The target is a ChrR-like cupin domain-containing protein from Pseudomonadota: MGFFKLAAAAAVSLTAATAAFADTGLMTKFDDIKWTPIEGTPMSLSILWGDRNTGPYAMYLKMPGGFEVPEHAHTYAYEGITIQGEWQHSFAGETKVLPVGSRVTQPGNAFHGDACVSEEDCVLFVFQSGKGDAIFHSE

The starting binder is a nanobody (VHH), numbered sequentially along its chain: QVQLVESGGGLVQVGGSLRLSCVVSGSRYFIGRTGWYRQAPGKRREMVADILSKSYLKYAGSVKGRFTISRDNAKKTSYLQMNNVKPEDTGVYYCRLLAGKAYWGQGTQVTVSS

Structure prediction before any mutation:
């Protein structure tokens, strides 16, 4: 009596992450971007691809001029690029003002600070490898 | 509707001290970049001090070392501590909040007398 155990190979599917791009071309002038308010904040976003509620996504994020986000973390790492304004980013004891074209790579589960220090609104391109969230310090 | 209300102005002797306060109401967000500006008679309104969080802090050269801006985010209040005041500090002091657009208070008069 010999039992053959079929080892079920768990197929790690990456298709959901790679299928985020549109099937057709898209051109959108910056001034034609449609903004969605982020409830409970003065910020807004515009999803470029993906689904921020469930998986990887890219967005434009708009922070009003002069606005400061409380120190926070995200579950997933992000890449950020300044598109408009002067973005201030603080992480690991370092603070930098980041003009247009500047890039941030922010680790997940790590507290950091963000502010828009310019008179004009800040717009960031943001890519996250998983769903969006915000984790604040406990009171 | 956002409102800024200044208080603490008045008459102060040369070399004296005065503390201005600015309370923000009608905002459902954190207090944004805040500042104090002043306008002397016949002059343009000028920046005195400006603050955003712990890492953005600016002073006009004429007040450095004498004035200190601070804020209390829980109270949505900005402060300007004016020490060692001089006659040239006389003017109307305005609170400013930058949060998407600029909001201004009505101003409070500070008069430095000899």
């Amino acid at each position: 009596m010999g039992f053959f155990k079929l080892a079920a190979a768990a197929a790690v599917s990456l298709t959901a992450a790679t299928a985020a791009f549109a099937d057709t071309g898209l051109m959108t002038k910056f001034d034609d971007i449609k903004w969605t308010p982020i409830e409970g904040t003065p910020m807004s976003l515009s999803i470029l691809w993906g689904d921020r509620n469930t998986g990887p996504y890219a967005m434009y994020l708009k922070m009003p001029g002069g606005f400061e986000v409380p120190e926070h973390a995200h579950t997933y790492a992000y890449e950020g690029i300044t598109i408009q304004g002067e973005w201030q980013h603080s992480f690991a004891g370092e603070t930098k003002v980041l003009p247009v074209g500047s890039r941030v790579t922010q680790p997940g589960n790590a507290f950091h600070g963000d502010a828009c220090v310019s008179e004009e609104d800040c717009v960031l391109f943001v890519f996250q490898s998983g769903k969006g969230d915000a984790i604040f310090h406990s009171e | 509707q956002v409102q800024l209300v200044e208080s603490g102005g008045g008459l102060v002797q040369v070399g004296g001290s005065l503390r201005l306060s600015c309370v923000v109401s009608g905002s459902r967000y954190f207090i944004g970049r805040t500042g104090w500006y002043r306008q002397a008679p016949g002059k343009r309104r000028e920046m005195v001090a400006d603050i955003l969080s712990k890492s953005y802090l600016k002073y006009a050269g004429s007040v450095k070392g004498r004035f200190t801006i601070s804020r209390d985010n829980a109270k949505k209040t900005s402060y300007l501590q004016m020490n060692n005041v001089k006659p040239e500090d006389t003017g109307v002091y305005y609170c400013r909040l930058l949060a998407g657009k600029a909001y201004w208070g009505q101003g409070t008069q500070v008069t430095v007398s000899s």

All structures and binding changes described here are computed predictions, not measurements.

Candidate 1 combines Y29F in CDR1 with S55R in CDR2. Binder Y29 rests on target G40, T41 and P42 and hydrogen-bonds to the T41 backbone, while binder S55 hydrogen-bonds to target Q88. Compared with the starting binder, the pair is predicted to reduce affinity sharply. No reliable binding pose emerges. Losing either hydroxyl could matter, but the substitutions cannot be separated here.

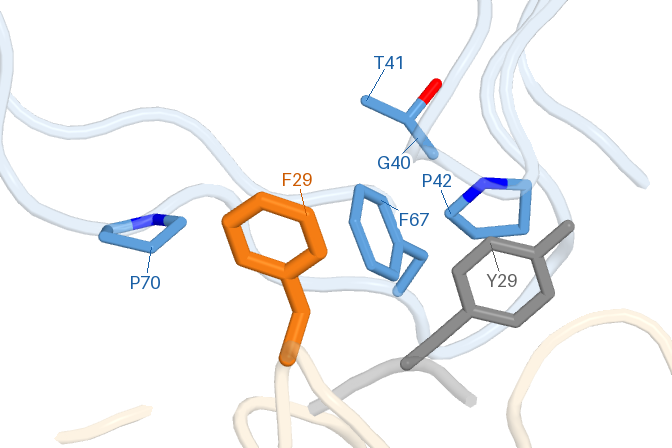
Y29F near target G40, T41 and P42, with the old side chain gray, the new one orange and target residues blue. The close-ups each come from a single predicted structure, whose polar contacts are dashed; the discussion ignores those that don't recur across predictions.

Candidate 2 carries K54S in CDR2 and A102S in CDR3, where neither original residue touches the target consistently. In the model, the pair appears to enhance binding, and it becomes the running best. Neither serine makes a lasting contact, and binder Y29 loses its hold on target T41, so the contacts do not explain the gain.

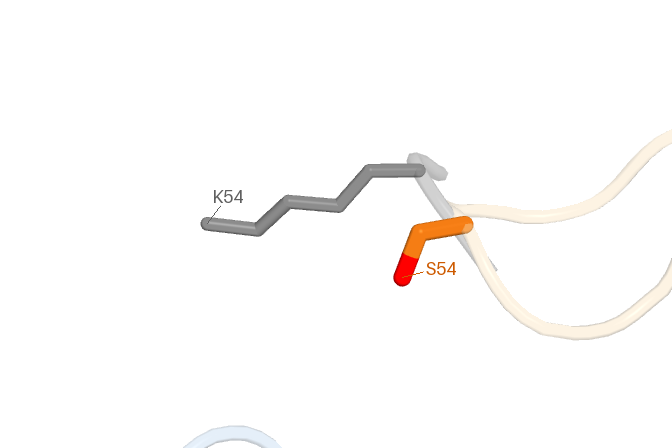
K54S, with no target residue close enough to be drawn.

Candidate 3 introduces R33L in CDR1. The arginine forms a backbone-to-backbone hydrogen bond with target G66, a hydrogen bond to the V117 backbone and a salt bridge with E119. With R33L, the modeled binder appears to bind far less tightly. It cannot be placed with confidence, probably because leucine supplies neither the charge nor the side-chain hydrogen-bond donors of arginine.

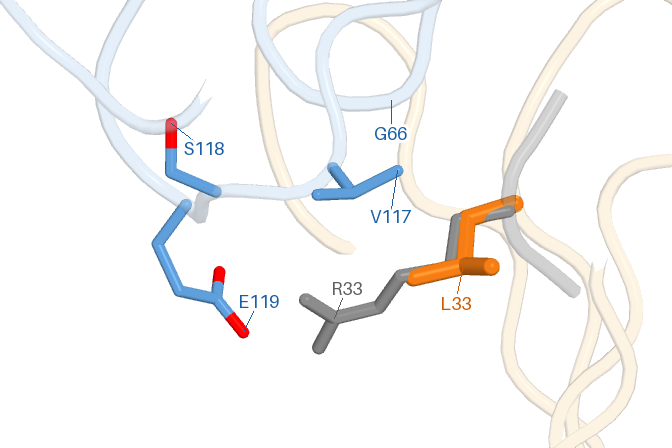
R33L near target G66, V117 and E119.

Candidate 4 makes G100N in CDR3, where the glycine backbone hydrogen-bonds to that of target G65. Predicted affinity is far lower than for the running best. The pose becomes uncertain, suggesting that this close approach of two backbones leaves little room for a side chain.

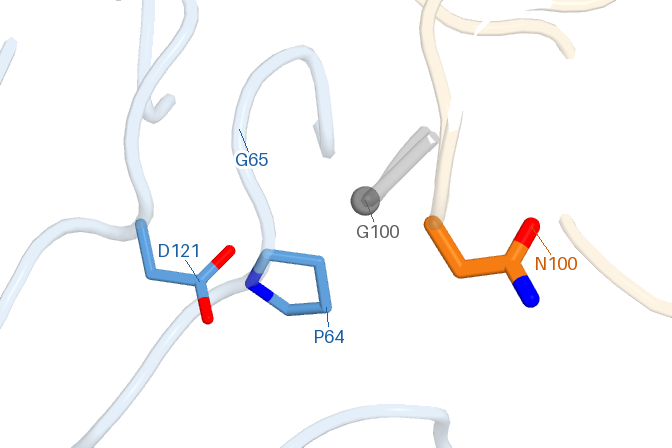
G100N near target P64, G65 and D121.

Candidate 5 pairs F30A in CDR1 with Y56R in CDR2. Binder F30 has no stable target contact, while Y56 lies against target V117. The variant's predicted engagement with the target fades markedly, and no dependable pose remains. A charge beside the nonpolar V117 may be unfavorable, or F30 may support its own loop.

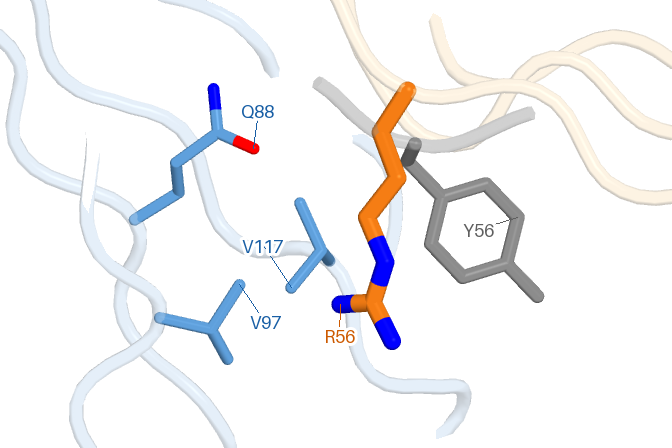
Y56R near target Q88, V97 and V117.

Candidate 6 carries L98V in CDR3, shortening a leucine that covers target G65, G66 and E119. Compared with the running best, L98V is predicted to reduce affinity. The binding geometry is unresolved, but valine plausibly lacks the reach to cover these target loops.

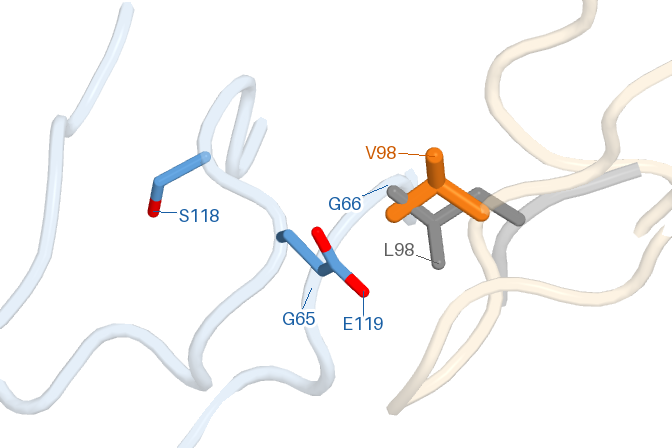
L98V near target G65, G66 and E119.

Candidate 7 carries L52V in CDR2, shortening a leucine that contacts target E68 and V117. The modeled substitution appears to enhance binding and joins the running best. Valine keeps the V117 contact and withdraws from E68, which now hydrogen-bonds to both the backbone and side chain of binder S54. Binder Y29 regains contact with target T41, while binder S55 leaves target T95. The smaller side chain may let the E68 carboxylate trade a nonpolar neighbor for polar partners.

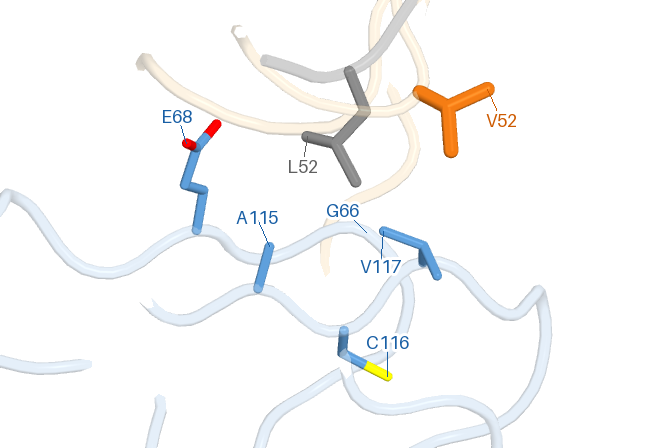
L52V near target E68 and V117.

Candidate 8 introduces A99L in CDR3, where alanine only grazes target P64 and G65. With A99L, the binder is predicted to bind more tightly, and the substitution is carried forward. Leucine settles against target F67, and binder Y29 gains a hydrogen bond to the backbone of target G40. Covering an aromatic surface beyond alanine's reach is the likely benefit.

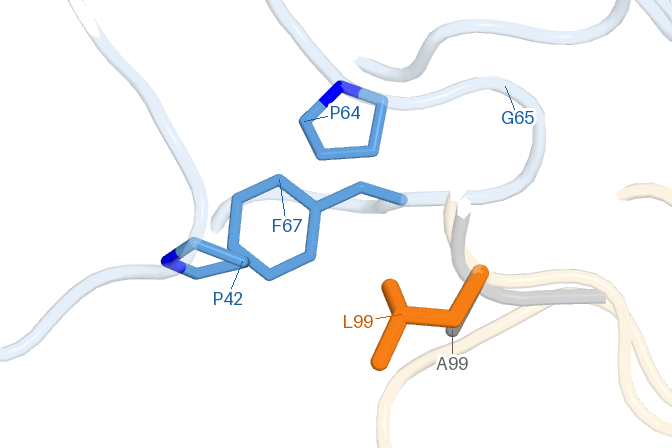
A99L near target P64, G65 and F67.

Candidate 9 makes Y56E in CDR2, replacing a tyrosine that now leans on target V97. Predicted affinity is similar, and the running best is unchanged. The glutamate hydrogen-bonds to target Q88 in place of binder S55, and binder R33 loses its salt bridge with target E119. Gains and losses may roughly cancel.

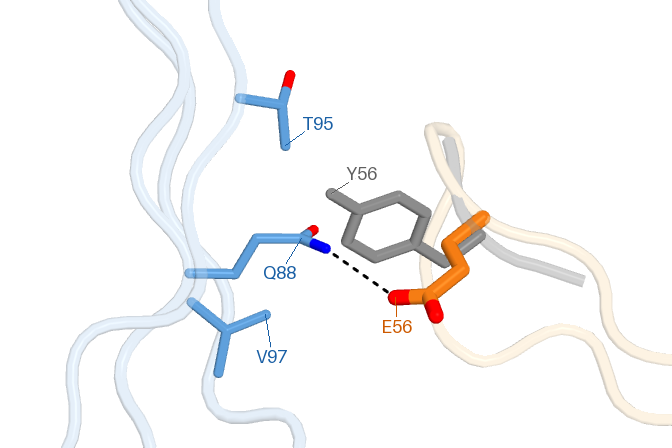
Y56E near target Q88, T95 and V97.

Candidate 10 combines S54D and Y56W in CDR2. Binder S54 hydrogen-bonds to target E68, and binder Y56 touches target V97. The variant's modeled engagement likely remains steady, and neither substitution is kept. Aspartate makes no lasting contact, as expected beside the acidic E68, and hydrogen bonds from binder Y29 to target G40 and from binder S55 to target Q88 disappear. New packing may compensate: the tryptophan meets target V117, and S55 meets target T95.

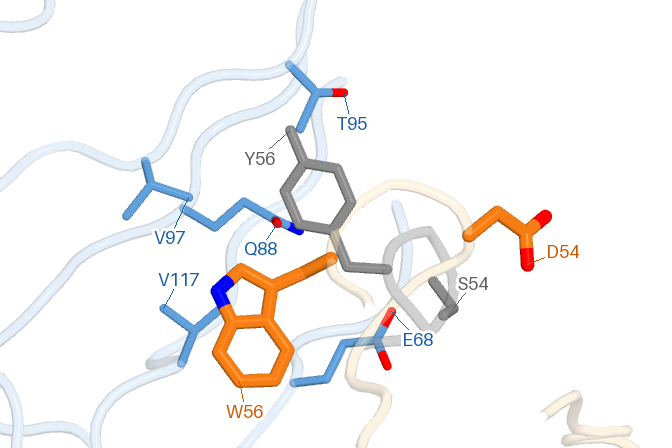
S54D and Y56W near target E68, Q88, V97 and V117.

Candidate 11 carries L99W, enlarging the CDR3 leucine that sits against target F67. Compared with the running best, L99W is predicted to reduce affinity greatly. Tryptophan reaches target P42 as well as F67, and binder F30 picks up target P70. However, binder Y29, I31 and R33 lose interactions with target G40, E68 and E119, respectively. The bulky ring seems to make its contacts at the expense of CDR1.

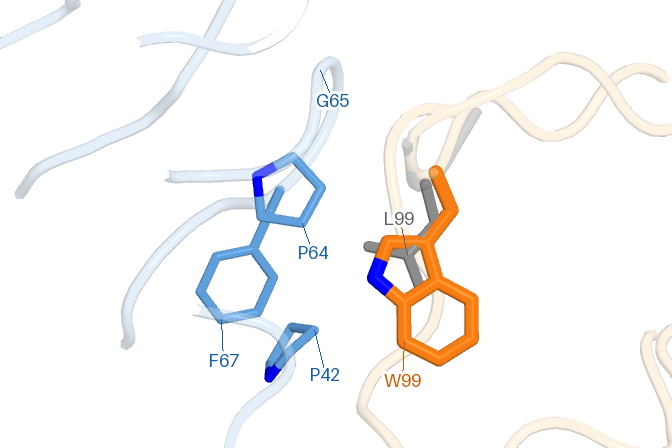
L99W near target P42 and F67.

Candidate 12 introduces L98G in CDR3, removing the side chain that lies across target G65, G66 and E119. As modeled, it appears to impair binding. Glycine only brushes G65 and G66, and binder I31 and S54 lose interactions with target E68. Added packing by binder V52 and Y56, on target G66 and V117 respectively, apparently cannot replace the leucine. Together with L98V, this suggests that the position needs a side chain with sufficient reach.

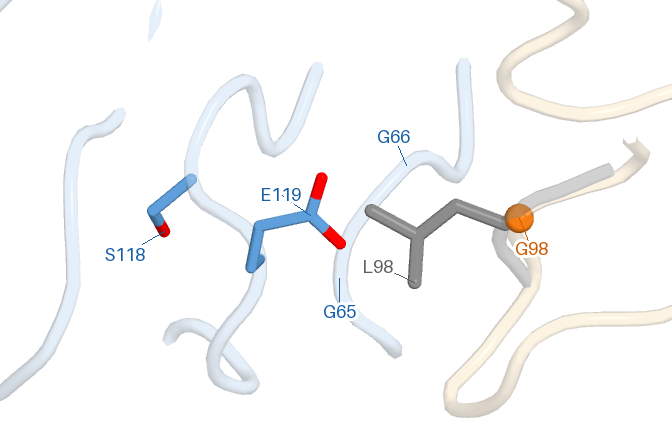
L98G near target G65, G66 and E119.

Candidate 13 pairs S53E in CDR2 with L98F in CDR3. The serine hydrogen-bonds to target Q88, and the leucine contacts target G65, G66 and E119. With both substitutions, the modeled binder appears to bind far less tightly. Binder E53 keeps the Q88 bond, presses on target E68 and A115 and makes a backbone hydrogen bond to E68, while binder F98 loses target G66. Other losses include the salt bridge from binder R33 to target E119. Repulsion between the glutamates or a poorly fitting ring could be responsible.

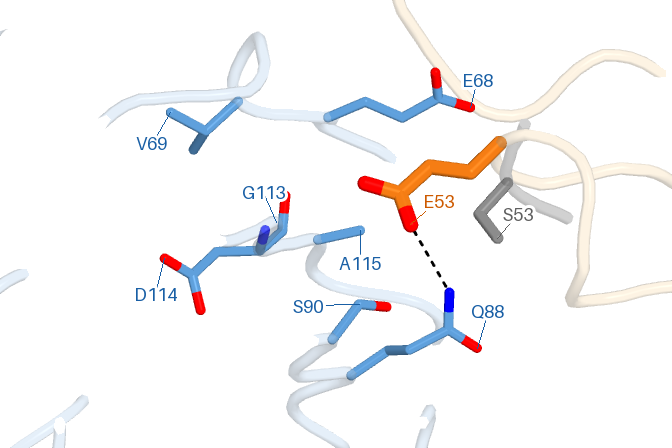
S53E near target E68, Q88 and A115.

Candidate 14 makes Y29N in CDR1. The tyrosine covers target G40, T41 and P42 and hydrogen-bonds to the backbones of the first two. Predicted affinity is higher, and this variant becomes the running best. Asparagine has no persistent target contact, but neighboring binder F30 takes over the same three residues. Removing the tyrosine probably frees this loop for a better-placed aromatic ring.

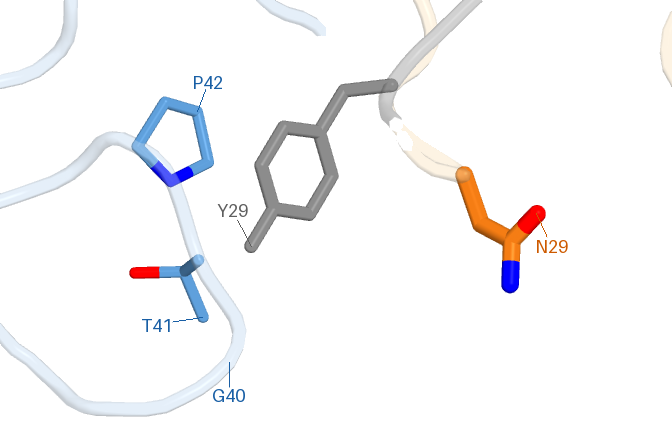
Y29N near target G40, T41 and P42.

Candidate 15 carries S53V, replacing a CDR2 serine that hydrogen-bonds to target Q88. The variant's engagement with the target is expected to fade sharply. Valine touches target E68, but neither it nor binder S55 bonds to Q88. A branched, nonpolar side chain seems ill suited to this polar patch.

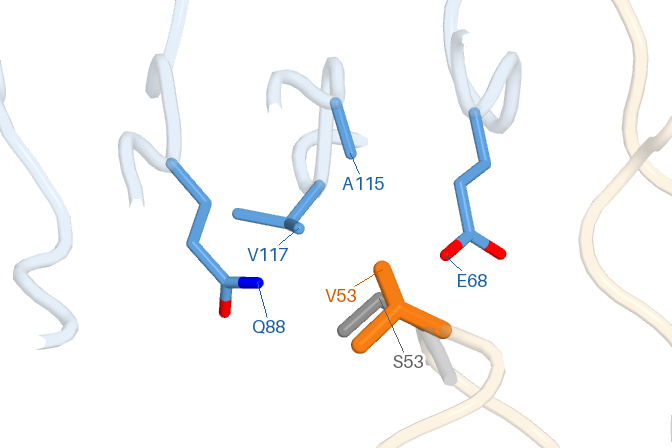
S53V near target E68 and Q88.

Candidate 16 introduces G100T at the CDR3 glycine whose backbone pairs with target G65. Compared with the running best, G100T is predicted to reduce affinity greatly. The backbone hydrogen bond survives, so the contacts leave the loss unexplained. As with G100N, a side chain may crowd the site or disfavor a loop shape that glycine permits.

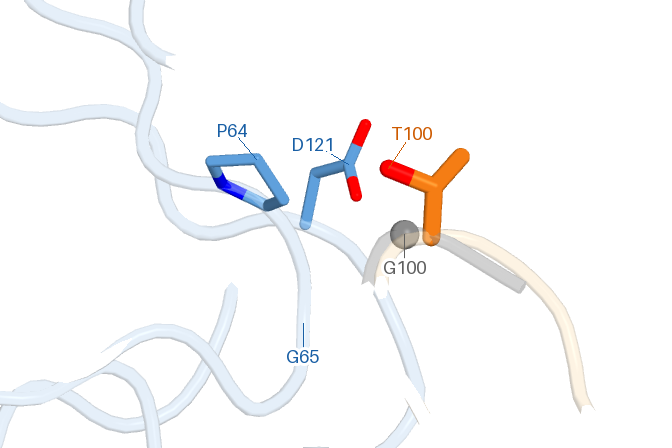
G100T near target P64, G65 and D121.

Candidate 17 combines F30P in CDR1 with S53G in CDR2. The phenylalanine spans target G40, T41, P42 and F67, and the serine bonds to target Q88. In the model, the pair appears to impair binding severely. Proline makes no stable contact, glycine only skims the surface, and binder S54 and S55 lose their hydrogen bonds to target E68 and Q88. Both the lost aromatic packing and the broken polar network probably contribute, in unknown proportions.

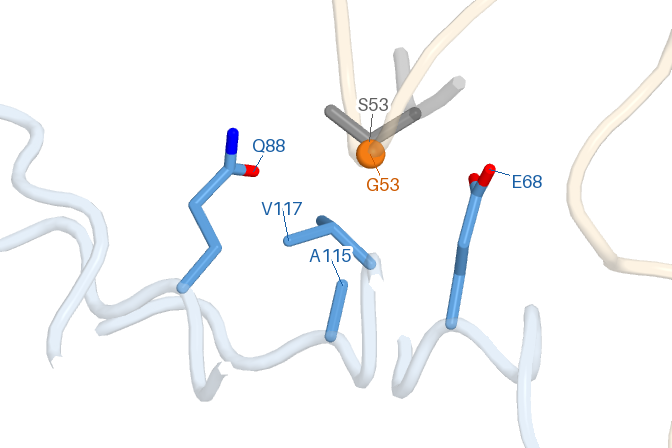
S53G near target E68, Q88, A115 and V117.

Candidate 18 carries S55R alone, at a CDR2 serine that hydrogen-bonds to target Q88. With S55R, the binder is predicted to bind about as tightly, and the running best stands. Arginine forms a salt bridge with target E71, hydrogen-bonds to S90 and lies along S90 and T95, perhaps just offsetting the lost Q88 bond. This tolerance hints that Y29F drives the loss in candidate 1, although the surrounding sequence differs.

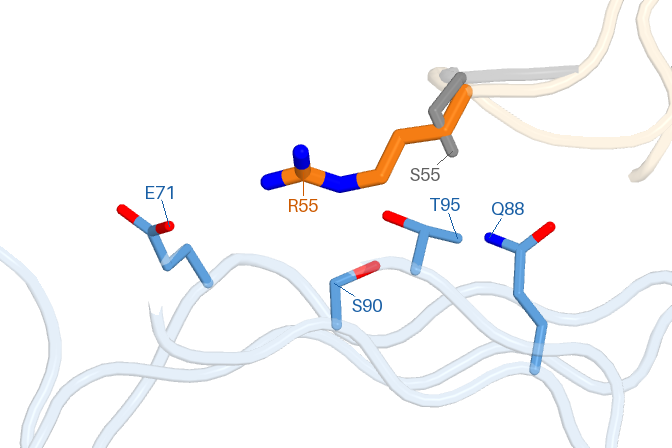
S55R near target E71, Q88, S90 and T95.

The best design overall is candidate 14, which carries Y29N, L52V, K54S, A99L and A102S. Its interface is modeled with confidence, and it is predicted to bind far better than the starting binder.

Its sequence is: QVQLVESGGGLVQVGGSLRLSCVVSGSRNFIGRTGWYRQAPGKRREMVADIVSSSYLKYAGSVKGRFTISRDNAKKTSYLQMNNVKPEDTGVYYCRLLLGKSYWGQGTQVTVSS

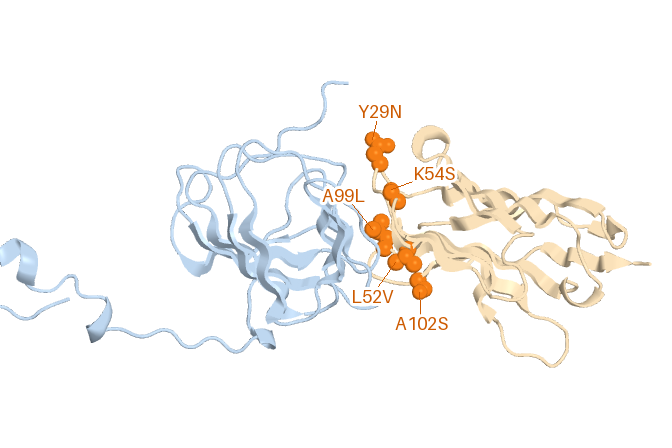
The final complex, with the target pale blue, the binder pale orange and side chains that differ from the start as orange spheres.

The predictions favor a binder that follows the target loop from G65 to E68 with backbone hydrogen bonds, here from binder G100, R33 and I31. Glycine is preferred at 100, and arginine over leucine at 33, where it also bonds to the backbone of target V117. Binder R71 in the framework and R96 in CDR3 form salt bridges with target E68 and E119, respectively, although neither is tested by substitution.

Around this core, the predictions favor nonpolar side chains of matched size: phenylalanine at binder position 30 against target G40 to P42 and F67, leucine at 98 over target G65 and G66, leucine at 99 on target F67, and valine at 52 on target V117. Small polar residues suit binder positions 53 and 54, facing target Q88 and E68, while 55 and 56 tolerate some variation and 29 need not touch the target. The changes to avoid are shortening binder L98, enlarging L99 to tryptophan, adding a side chain at G100, and removing the polar groups of R33 or S53.